# Design review: a nanobody against a STAS/SEC14 domain-containing protein

Target, a STAS/SEC14 domain-containing protein from Gammaproteobacteria: MKGQITITHEGDHIKVLADGEKSYQFAEALWSQVIDECQKNQCFNVLGIATTTVPIETYDALEMADLFERLEIDGQYRIAWVEMNPEAYRTIFFIESVLSNRGLPGRVFLEVEEARNWLLKASHS

Starting nanobody, numbered sequentially along the chain: QVQLVESGGGSVQAGGSLRLSCAASGSTSSIDVMGWFRQAPGKEREGVAALIVFNGRTYYADSVKGRFTVSLDNAKNTVYLQMNSLKPEDTALYYCAASTELYSKLLNPSVYDYWGQGTQVTVSA

In silico complex, binder last:
């Protein structure tokens, strides 16, 4: 597994900084650690930011949905994922659609401020 | 909690080089991004370069791309701006800046919380 992951509790959300391959192995390691941190801090708002500098590996959207189900990532979690690299955005956006079709959480953004605003709105509706 | 001190400014003829330094002290482990900004007389402060501390990824204004290089020495908590092929248009007061949050628009001064005092760069024809 190639990459870096930093996870910190920022009070009202868990901040995830990620730089690594877009692979199942990296995703499994990342989400397992994120879930552990959410449970430890009892905070289920997640802001993830991908700053990828390595080539994109093979990606399987169905495997990501299966991973979320296996890790029991459900509607308790509110997840905003930011892809700062436009080339990676299209691939990750497809995964958002697969997750949504299975009732799983996760929204993908190109800009951090939009993601943060969506994630931390206290009273929207 | 973060203090930034710039050095390395001065006068140089067009085509010359200068290296600016910015030493960070205080709560430096919380810094997510370091940036360089500049302000010429009668103009607004503009972003020059930025570096994400987590993975070293760099961003540059189009006007300096290929001529300026930002880098970080984590051991010294010091960010550098190497300025090559300097032009009279580069004459400005140069500021180091830091933020404890990661934003998409890293060359926008409004996203930075901490600022140095500035160091003058003067490029003569």
């Amino acid at each position: 597994m190639k990459g870096q992951i930093t996870i910190t509790h920022e009070g009202d959300h868990i901040k995830v900084l990620a730089d690594g391959e877009k692979s199942y192995q990296f995703a499994e390691a990342l989400w397992s650690q994120v879930i552990d941190e959410c449970q430890k801090n009892q905070c289920f708002n997640v802001l993830g930011i991908a700053t990828t500098t390595v080539p994109i590996e093979t990606y399987d959207a169905l495997e990501m949905a299966d991973l979320f189900e296996r890790l029991e990532i459900d509607g308790q979690y509110r997840i905003a994922w930011v892809e700062m690299n436009p080339e990676a955005y299209r691939t990750i956006f497809f995964i958002e659609s697969v997750l949504s079709n299975r009732g799983l959480p996760g929204r993908v953004f190109l800009e951090v401020e939009e993601a943060r605003n969506w994630l931390l709105k206290a009273s929207h509706s | 909690q973060v203090q930034l001190v710039e050095s390395g400014g001065g006068s140089v003829q067009a085509g010359g080089s200068l290296r600016l330094s910015c030493a960070a002290s205080g709560s430096t482990s919380s810094i997510d991004v370091m940036g360089w900004f500049r302000q010429a007389p009668g103009k607004e402060r503009e972003g020059v370069a930025a570096l994400i501390v987590f993975n070293g990824r760099t961003y540059y204004a189009d006007s300096v791309k290929g001529r300026f290089t930002v880098s970080l020495d984590n051991a010294k908590n010091t960010v550098y701006l190497q300025m090559n092929s300097l032009k009279p248009e580069d004459t400005a007061l140069y500021y180091c800046a830091a933020s404890t949050e990661l934003y998409s628009k890293l060359l926008n001064p409004s996203v930075y919380d901490y600022w140095g005092q500035g160091t003058q760069v003067t490029v003569s024809a």

All structures and binding effects described here were computed, and none was measured.

## The CDR2 and CDR3 loops

The N55A+L102M+V111K mutations raised predicted affinity over the starting nanobody, which had no reliable docked position. In CDR2, A55 lay against target D19. In CDR3, the flexible, hydrophobic M102 rested on target I49 and M84 and made a backbone hydrogen bond to target R116, while K111 formed a salt bridge with target E113. The gain could not be divided among the mutations, and all three entered the working design.

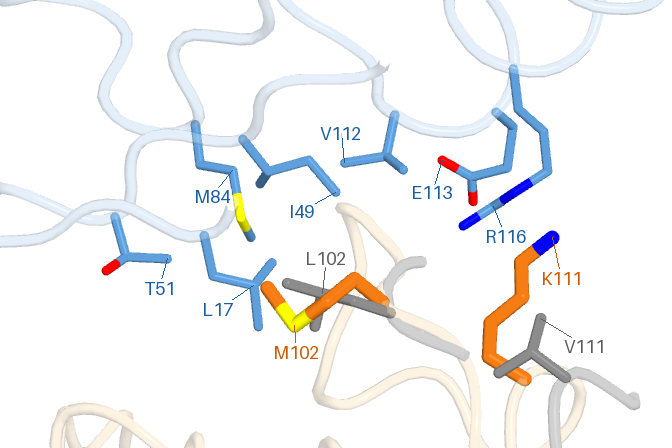
L102M and V111K near target I49, M84, E113 and R116, with old side chains gray, new ones orange and target residues blue. Here and below, any dashes link polar atoms that lie close in one sampled model; the description keeps to bonds found in a majority of the models.

For F54M+S104D+L106N, predicted binding was far lower, and the model no longer placed the nanobody with confidence. Binder F54 had covered target Q4, L17, A18 and D19, a strand surface that probably suited a broad aromatic ring. In CDR3, S104 had hydrogen-bonded to target E111, V112 and E113, and L106 had touched target M84. Any of these changes could have been responsible.

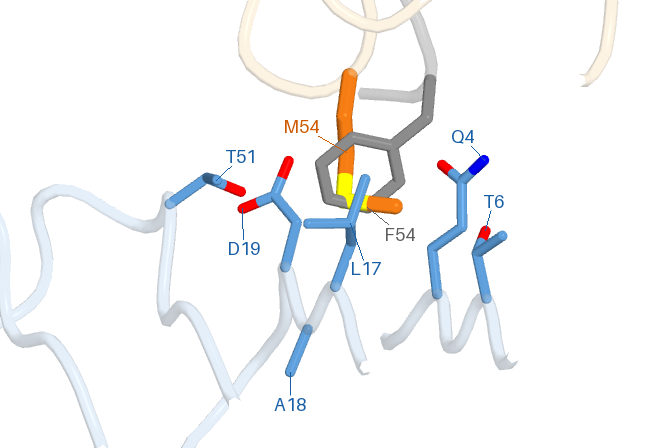
F54M beside target Q4, T6, L17, A18 and D19.

As a variant of the working design, Y103T+S104D was a stronger predicted binder and was carried forward. Binder Y103 had leaned on target E113, whereas the smaller threonine only grazed target M84 and V112. D104 kept the serine's hydrogen bond to the target V112 backbone and nestled against target M84, E111 and V112, while binder M102 lost touch with M84. The closer fit at 104 may have outweighed the like charge of nearby target E111. S104D alone therefore seemed an unlikely cause of the previous loss.

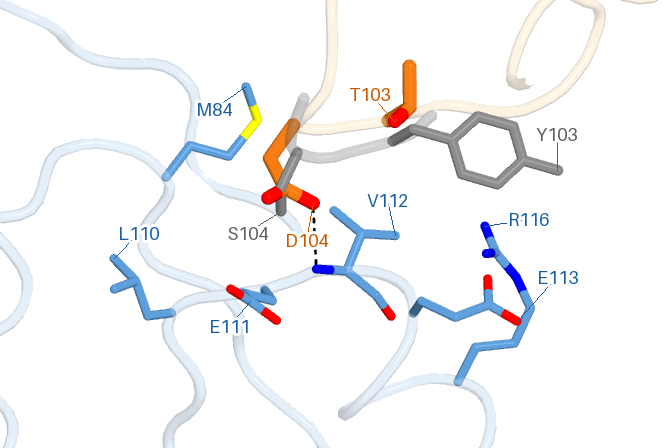
S104D and Y103T among target M84, E111, V112, E113 and R116.

## Around target K15, R116 and D19

Mutant D32P+E101Y showed a large loss of predicted affinity and had no dependable pose. D32, in CDR1, had formed a salt bridge with target K15, which proline could not replace. Binder E101 had only brushed target R116. The lost charge pair was the more obvious explanation, although a rigid proline or a bulky tyrosine could also have disturbed its loop.

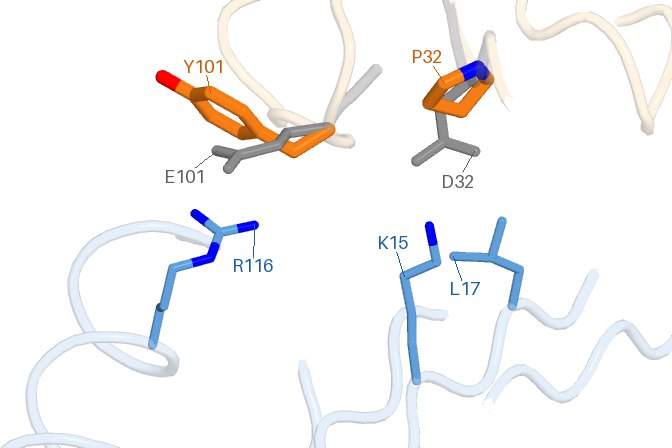
D32P and E101Y, laid onto the earlier design's pose, near target K15, L17 and R116.

The E101S+N108D mutations left predicted affinity about unchanged and were not adopted. Serine at binder position 101 skimmed target R116 much as glutamate had, and neither residue at binder position 108 made a lasting contact. The acid at 101 appeared dispensable, despite the arginine nearby.

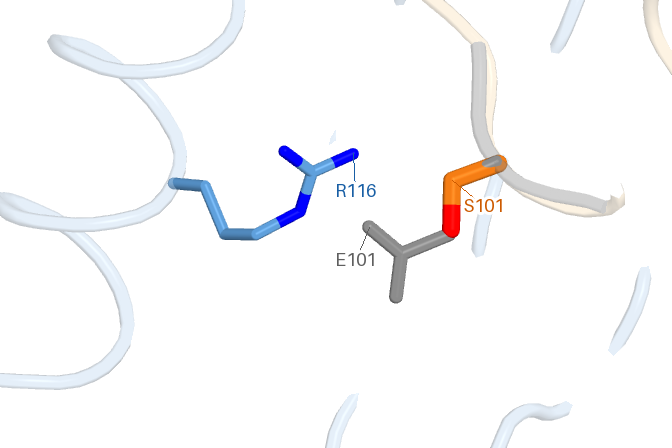
E101S beside target R116.

For D32E+R57F, predicted binding was much lower, with no confident placement. Binder R57 in CDR2 had formed a salt bridge with target D19 and hydrogen bonds to target T53 and the T51 backbone, none of which a phenylalanine side chain could supply. D32E kept the charge facing target K15 but lengthened its reach. Losing the arginine was the likelier cause, though the two were not separated.

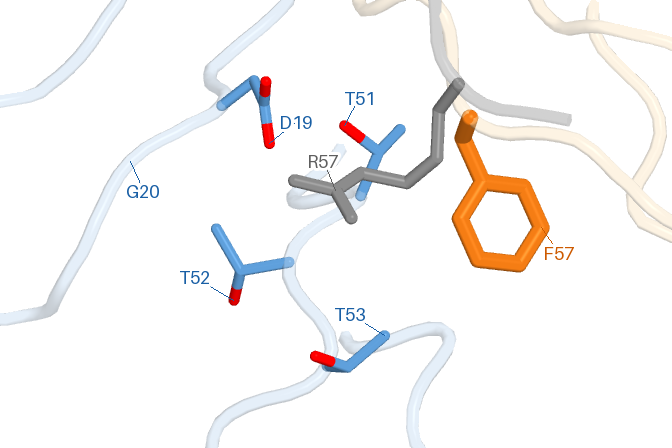
R57F near target D19, T51, T52 and T53.

Against the working design, S99N+E101S was a stronger predicted binder and took its place. Binder S101 now made a backbone hydrogen bond to target R116, and the close approach of like charges between binder D104 and target E111 disappeared. Position 99 in CDR3 had no steady target contact before or after. Since E101S had brought no gain alongside N108D, N99 may have helped by reshaping the loop, but the contacts did not establish this.

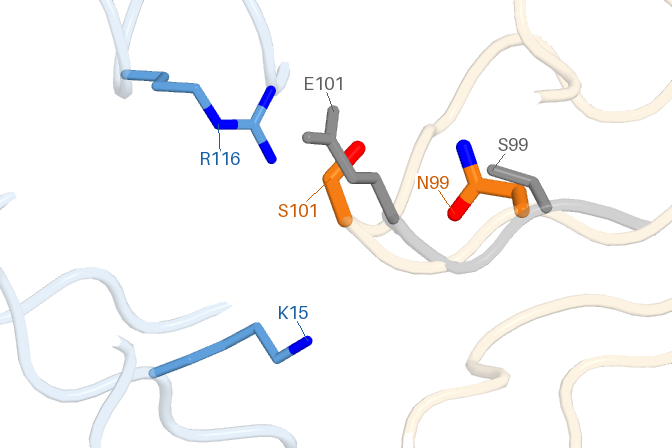
E101S and S99N near target K15 and R116.

## Around target M84 and I49

Mutant I52L+Y59W showed a loss of predicted affinity. In CDR2, leucine sat on target T51 as isoleucine had. Binder Y59 had been at the edge of target T51 and M84, and the larger tryptophan pressed against target T53 and M84. The added contact did not explain the decline, which may have reflected a poorer fit of either side chain.

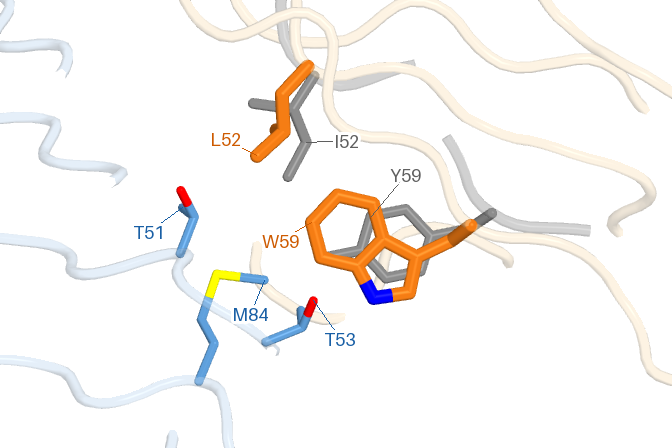
Y59W and I52L beside target T51, T53 and M84.

The A55N+D104R+N108S mutations sharply reduced predicted affinity and left the pose uncertain. Binder A55 had lain against target D19, while N108 had no steady partner. Binder D104 had fitted against target M84, E111 and V112 and hydrogen-bonded to the V112 backbone. Arginine offered a charge complementary to E111 but may have been too long for that space, although A55N could also have contributed.

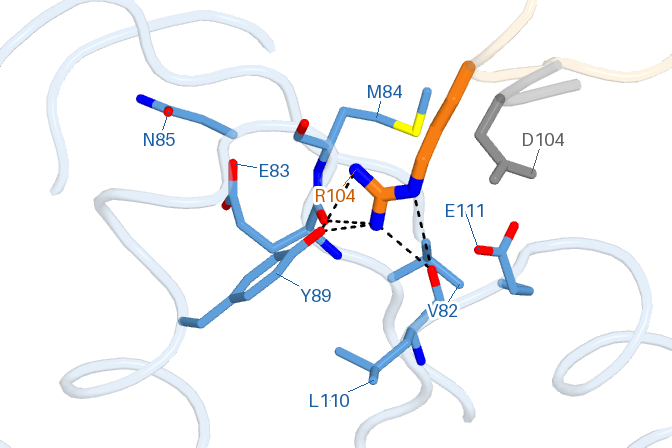
D104R near target E83, M84, L110 and E111.

For T100I+M102V, predicted binding was far lower, and no reliable complex emerged. In the working design, binder T100 made a backbone hydrogen bond to target K15, and M102 reached target L17 and I49 while its backbone bonded to target R116. The short, branched valine probably could not reach that hydrophobic patch. Isoleucine at 100 could in principle keep a backbone bond, but might have shifted the loop.

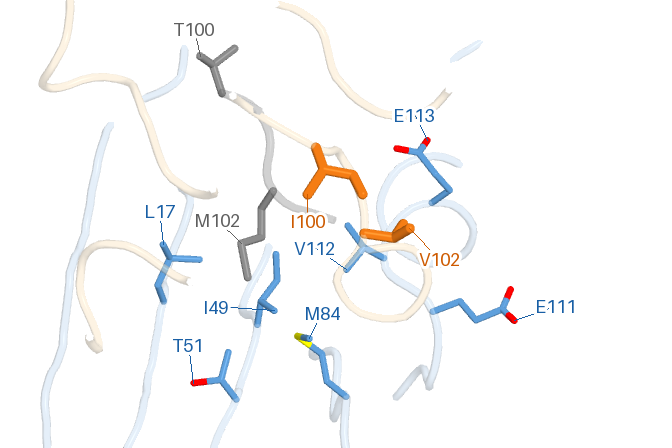
M102V and T100I, laid onto the earlier design's pose, near target L17, I49, T51 and M84.

## CDR3 along target E111 to R116

As a variant of the working design, S101E+D104R was a much weaker predicted binder. Binder E101 formed a salt bridge with target R116, and binder R104 formed one with target E111 while lying on target M84 and L110. However, the backbone bonds from binder 101 and 102 to R116 were lost, as was the bond from 104 to the target V112 backbone. Binder K105 also lost its salt bridge with E111, and M102 picked up target T51 and M84. The new charge pairs seemed to come at the cost of the loop's seating.

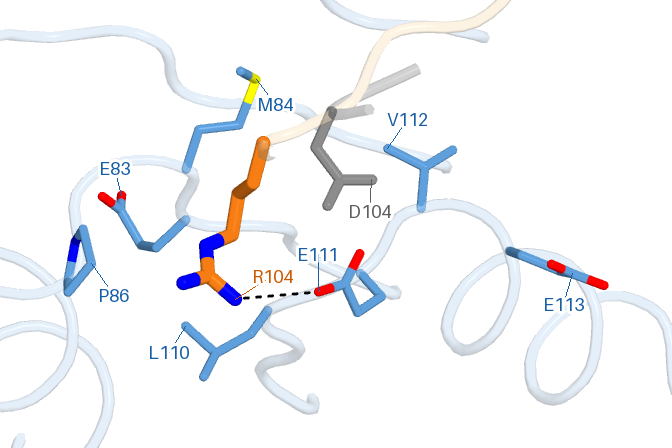
D104R among target M84, L110, E111 and V112.

Mutant S101E+D104S also showed a large loss of predicted affinity. Binder E101 again traded the backbone bond to target R116 for a salt bridge. Binder S104 kept the bond to the target V112 backbone but no longer touched target M84. New contacts from binder I52 to target M84 and from binder T103 to target E113 did not compensate. Both residues had been present in an earlier working design, so their cost probably depended on the surrounding loop.

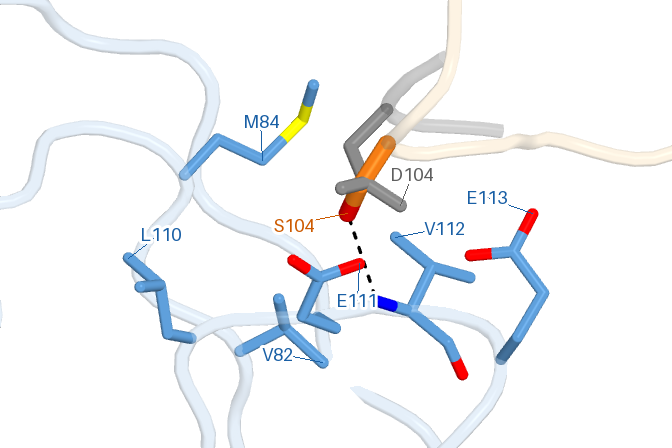
D104S beside target M84, E111, V112 and E113.

## CDR2 near target T51, with CDR3 alongside

The I52V+R57L mutations greatly lowered predicted affinity. Binder V52 lost the contact with target T51 and only grazed target M84. Binder L57 gave up the salt bridge with target D19 and the bond to the T51 backbone. Other contacts shifted: binder F54 left target Q4 and binder D104 left M84, while binder A55, M102 and K111 picked up target T51, M84 and E113, respectively. As with R57F, a hydrophobic residue appeared unable to do the arginine's polar work, though I52V may have shared the blame.

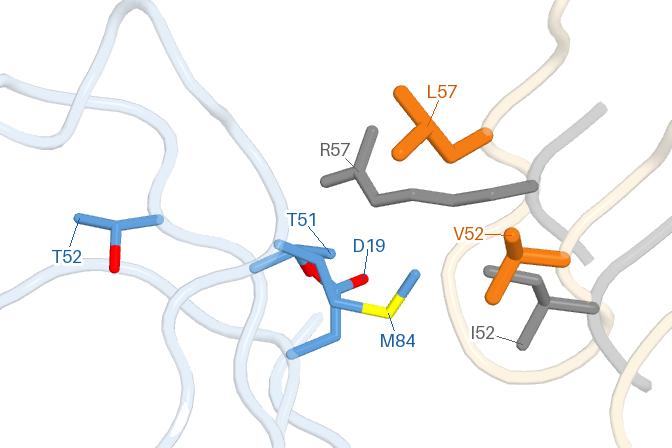
R57L and I52V near target D19, T51, T52 and M84.

For A55N+D104S+N108D, predicted binding was lower. Binder N55 added hydrogen bonds to target D19 and T51. Binder S104 kept the bond to the target V112 backbone and added one to target E113, but no longer lay against target E111. D108 remained without a steady partner, while binder F54, M102 and T103 gained contacts. The contacts did not account for the decline, and extra hydrogen bonds were no guide to the outcome.

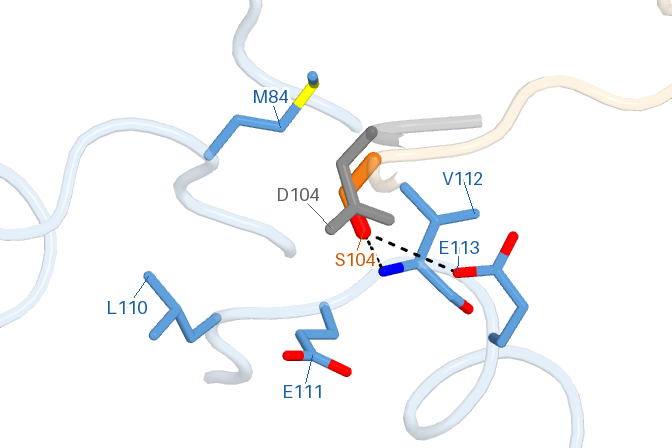
D104S near target M84, L110, E111, V112 and E113.

Relative to the working design, I52M+K105Q was a far weaker predicted binder. Binder M52 kept target T51 and also reached target M84, and binder F54 and R57 gained contacts with target I5 and T52, respectively. In CDR3, neutral Q105 lost the lysine's salt bridge with target E111 and scarcely reached target E113. That lost pairing was the simplest explanation, but a poor fit of methionine could not be excluded.

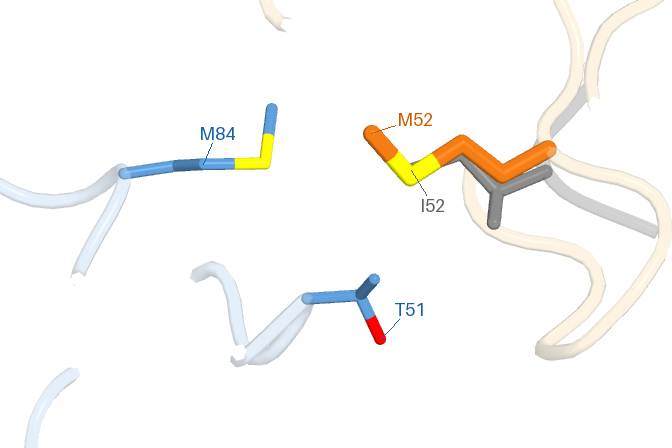
I52M beside target T51 and M84.

## The interface as a whole

The best design carried N55A+S99N+E101S+L102M+Y103T+S104D+V111K. It had a confidently modelled interface and far better predicted binding than the start.

Its sequence: QVQLVESGGGSVQAGGSLRLSCAASGSTSSIDVMGWFRQAPGKEREGVAALIVFAGRTYYADSVKGRFTVSLDNAKNTVYLQMNSLKPEDTALYYCAANTSMTDKLLNPSKYDYWGQGTQVTVSA

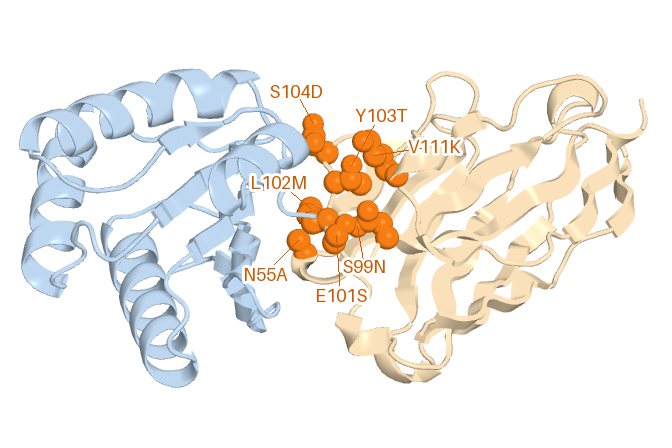
The final complex, with the target pale blue, the binder pale orange and the side chains that differ from the start as orange spheres.

Because mutations were always made in groups, the preference at any one position remained an inference. On the target's strands, the predictions favored an aromatic binder F54 across target Q4, T6, L17, A18 and D19, a small A55 against target D19, and I52 on target T51. They also favored a long hydrophobic side chain, binder M102, reaching target L17 and I49.

Salt bridges flanked this surface: binder D32 with target K15, binder R57 with target D19, and binder K105 with target E111. Every mutant that altered one of these binder residues had much lower predicted affinity. The bridge from binder K111 to target E113 was absent from the final interface and looked less important.

CDR3 was held largely by hydrogen bonds involving backbone atoms, from binder T100 to target K15, from binder S101 and M102 to target R116, and from binder D104 to target V112. The predictions favored a small serine at 101 and a compact aspartate at 104, fitted against target M84, E111 and V112. They argued against hydrophobic replacements for binder R57, a shorter side chain at 102, arginine at 104, and new salt bridges gained at the expense of those backbone bonds.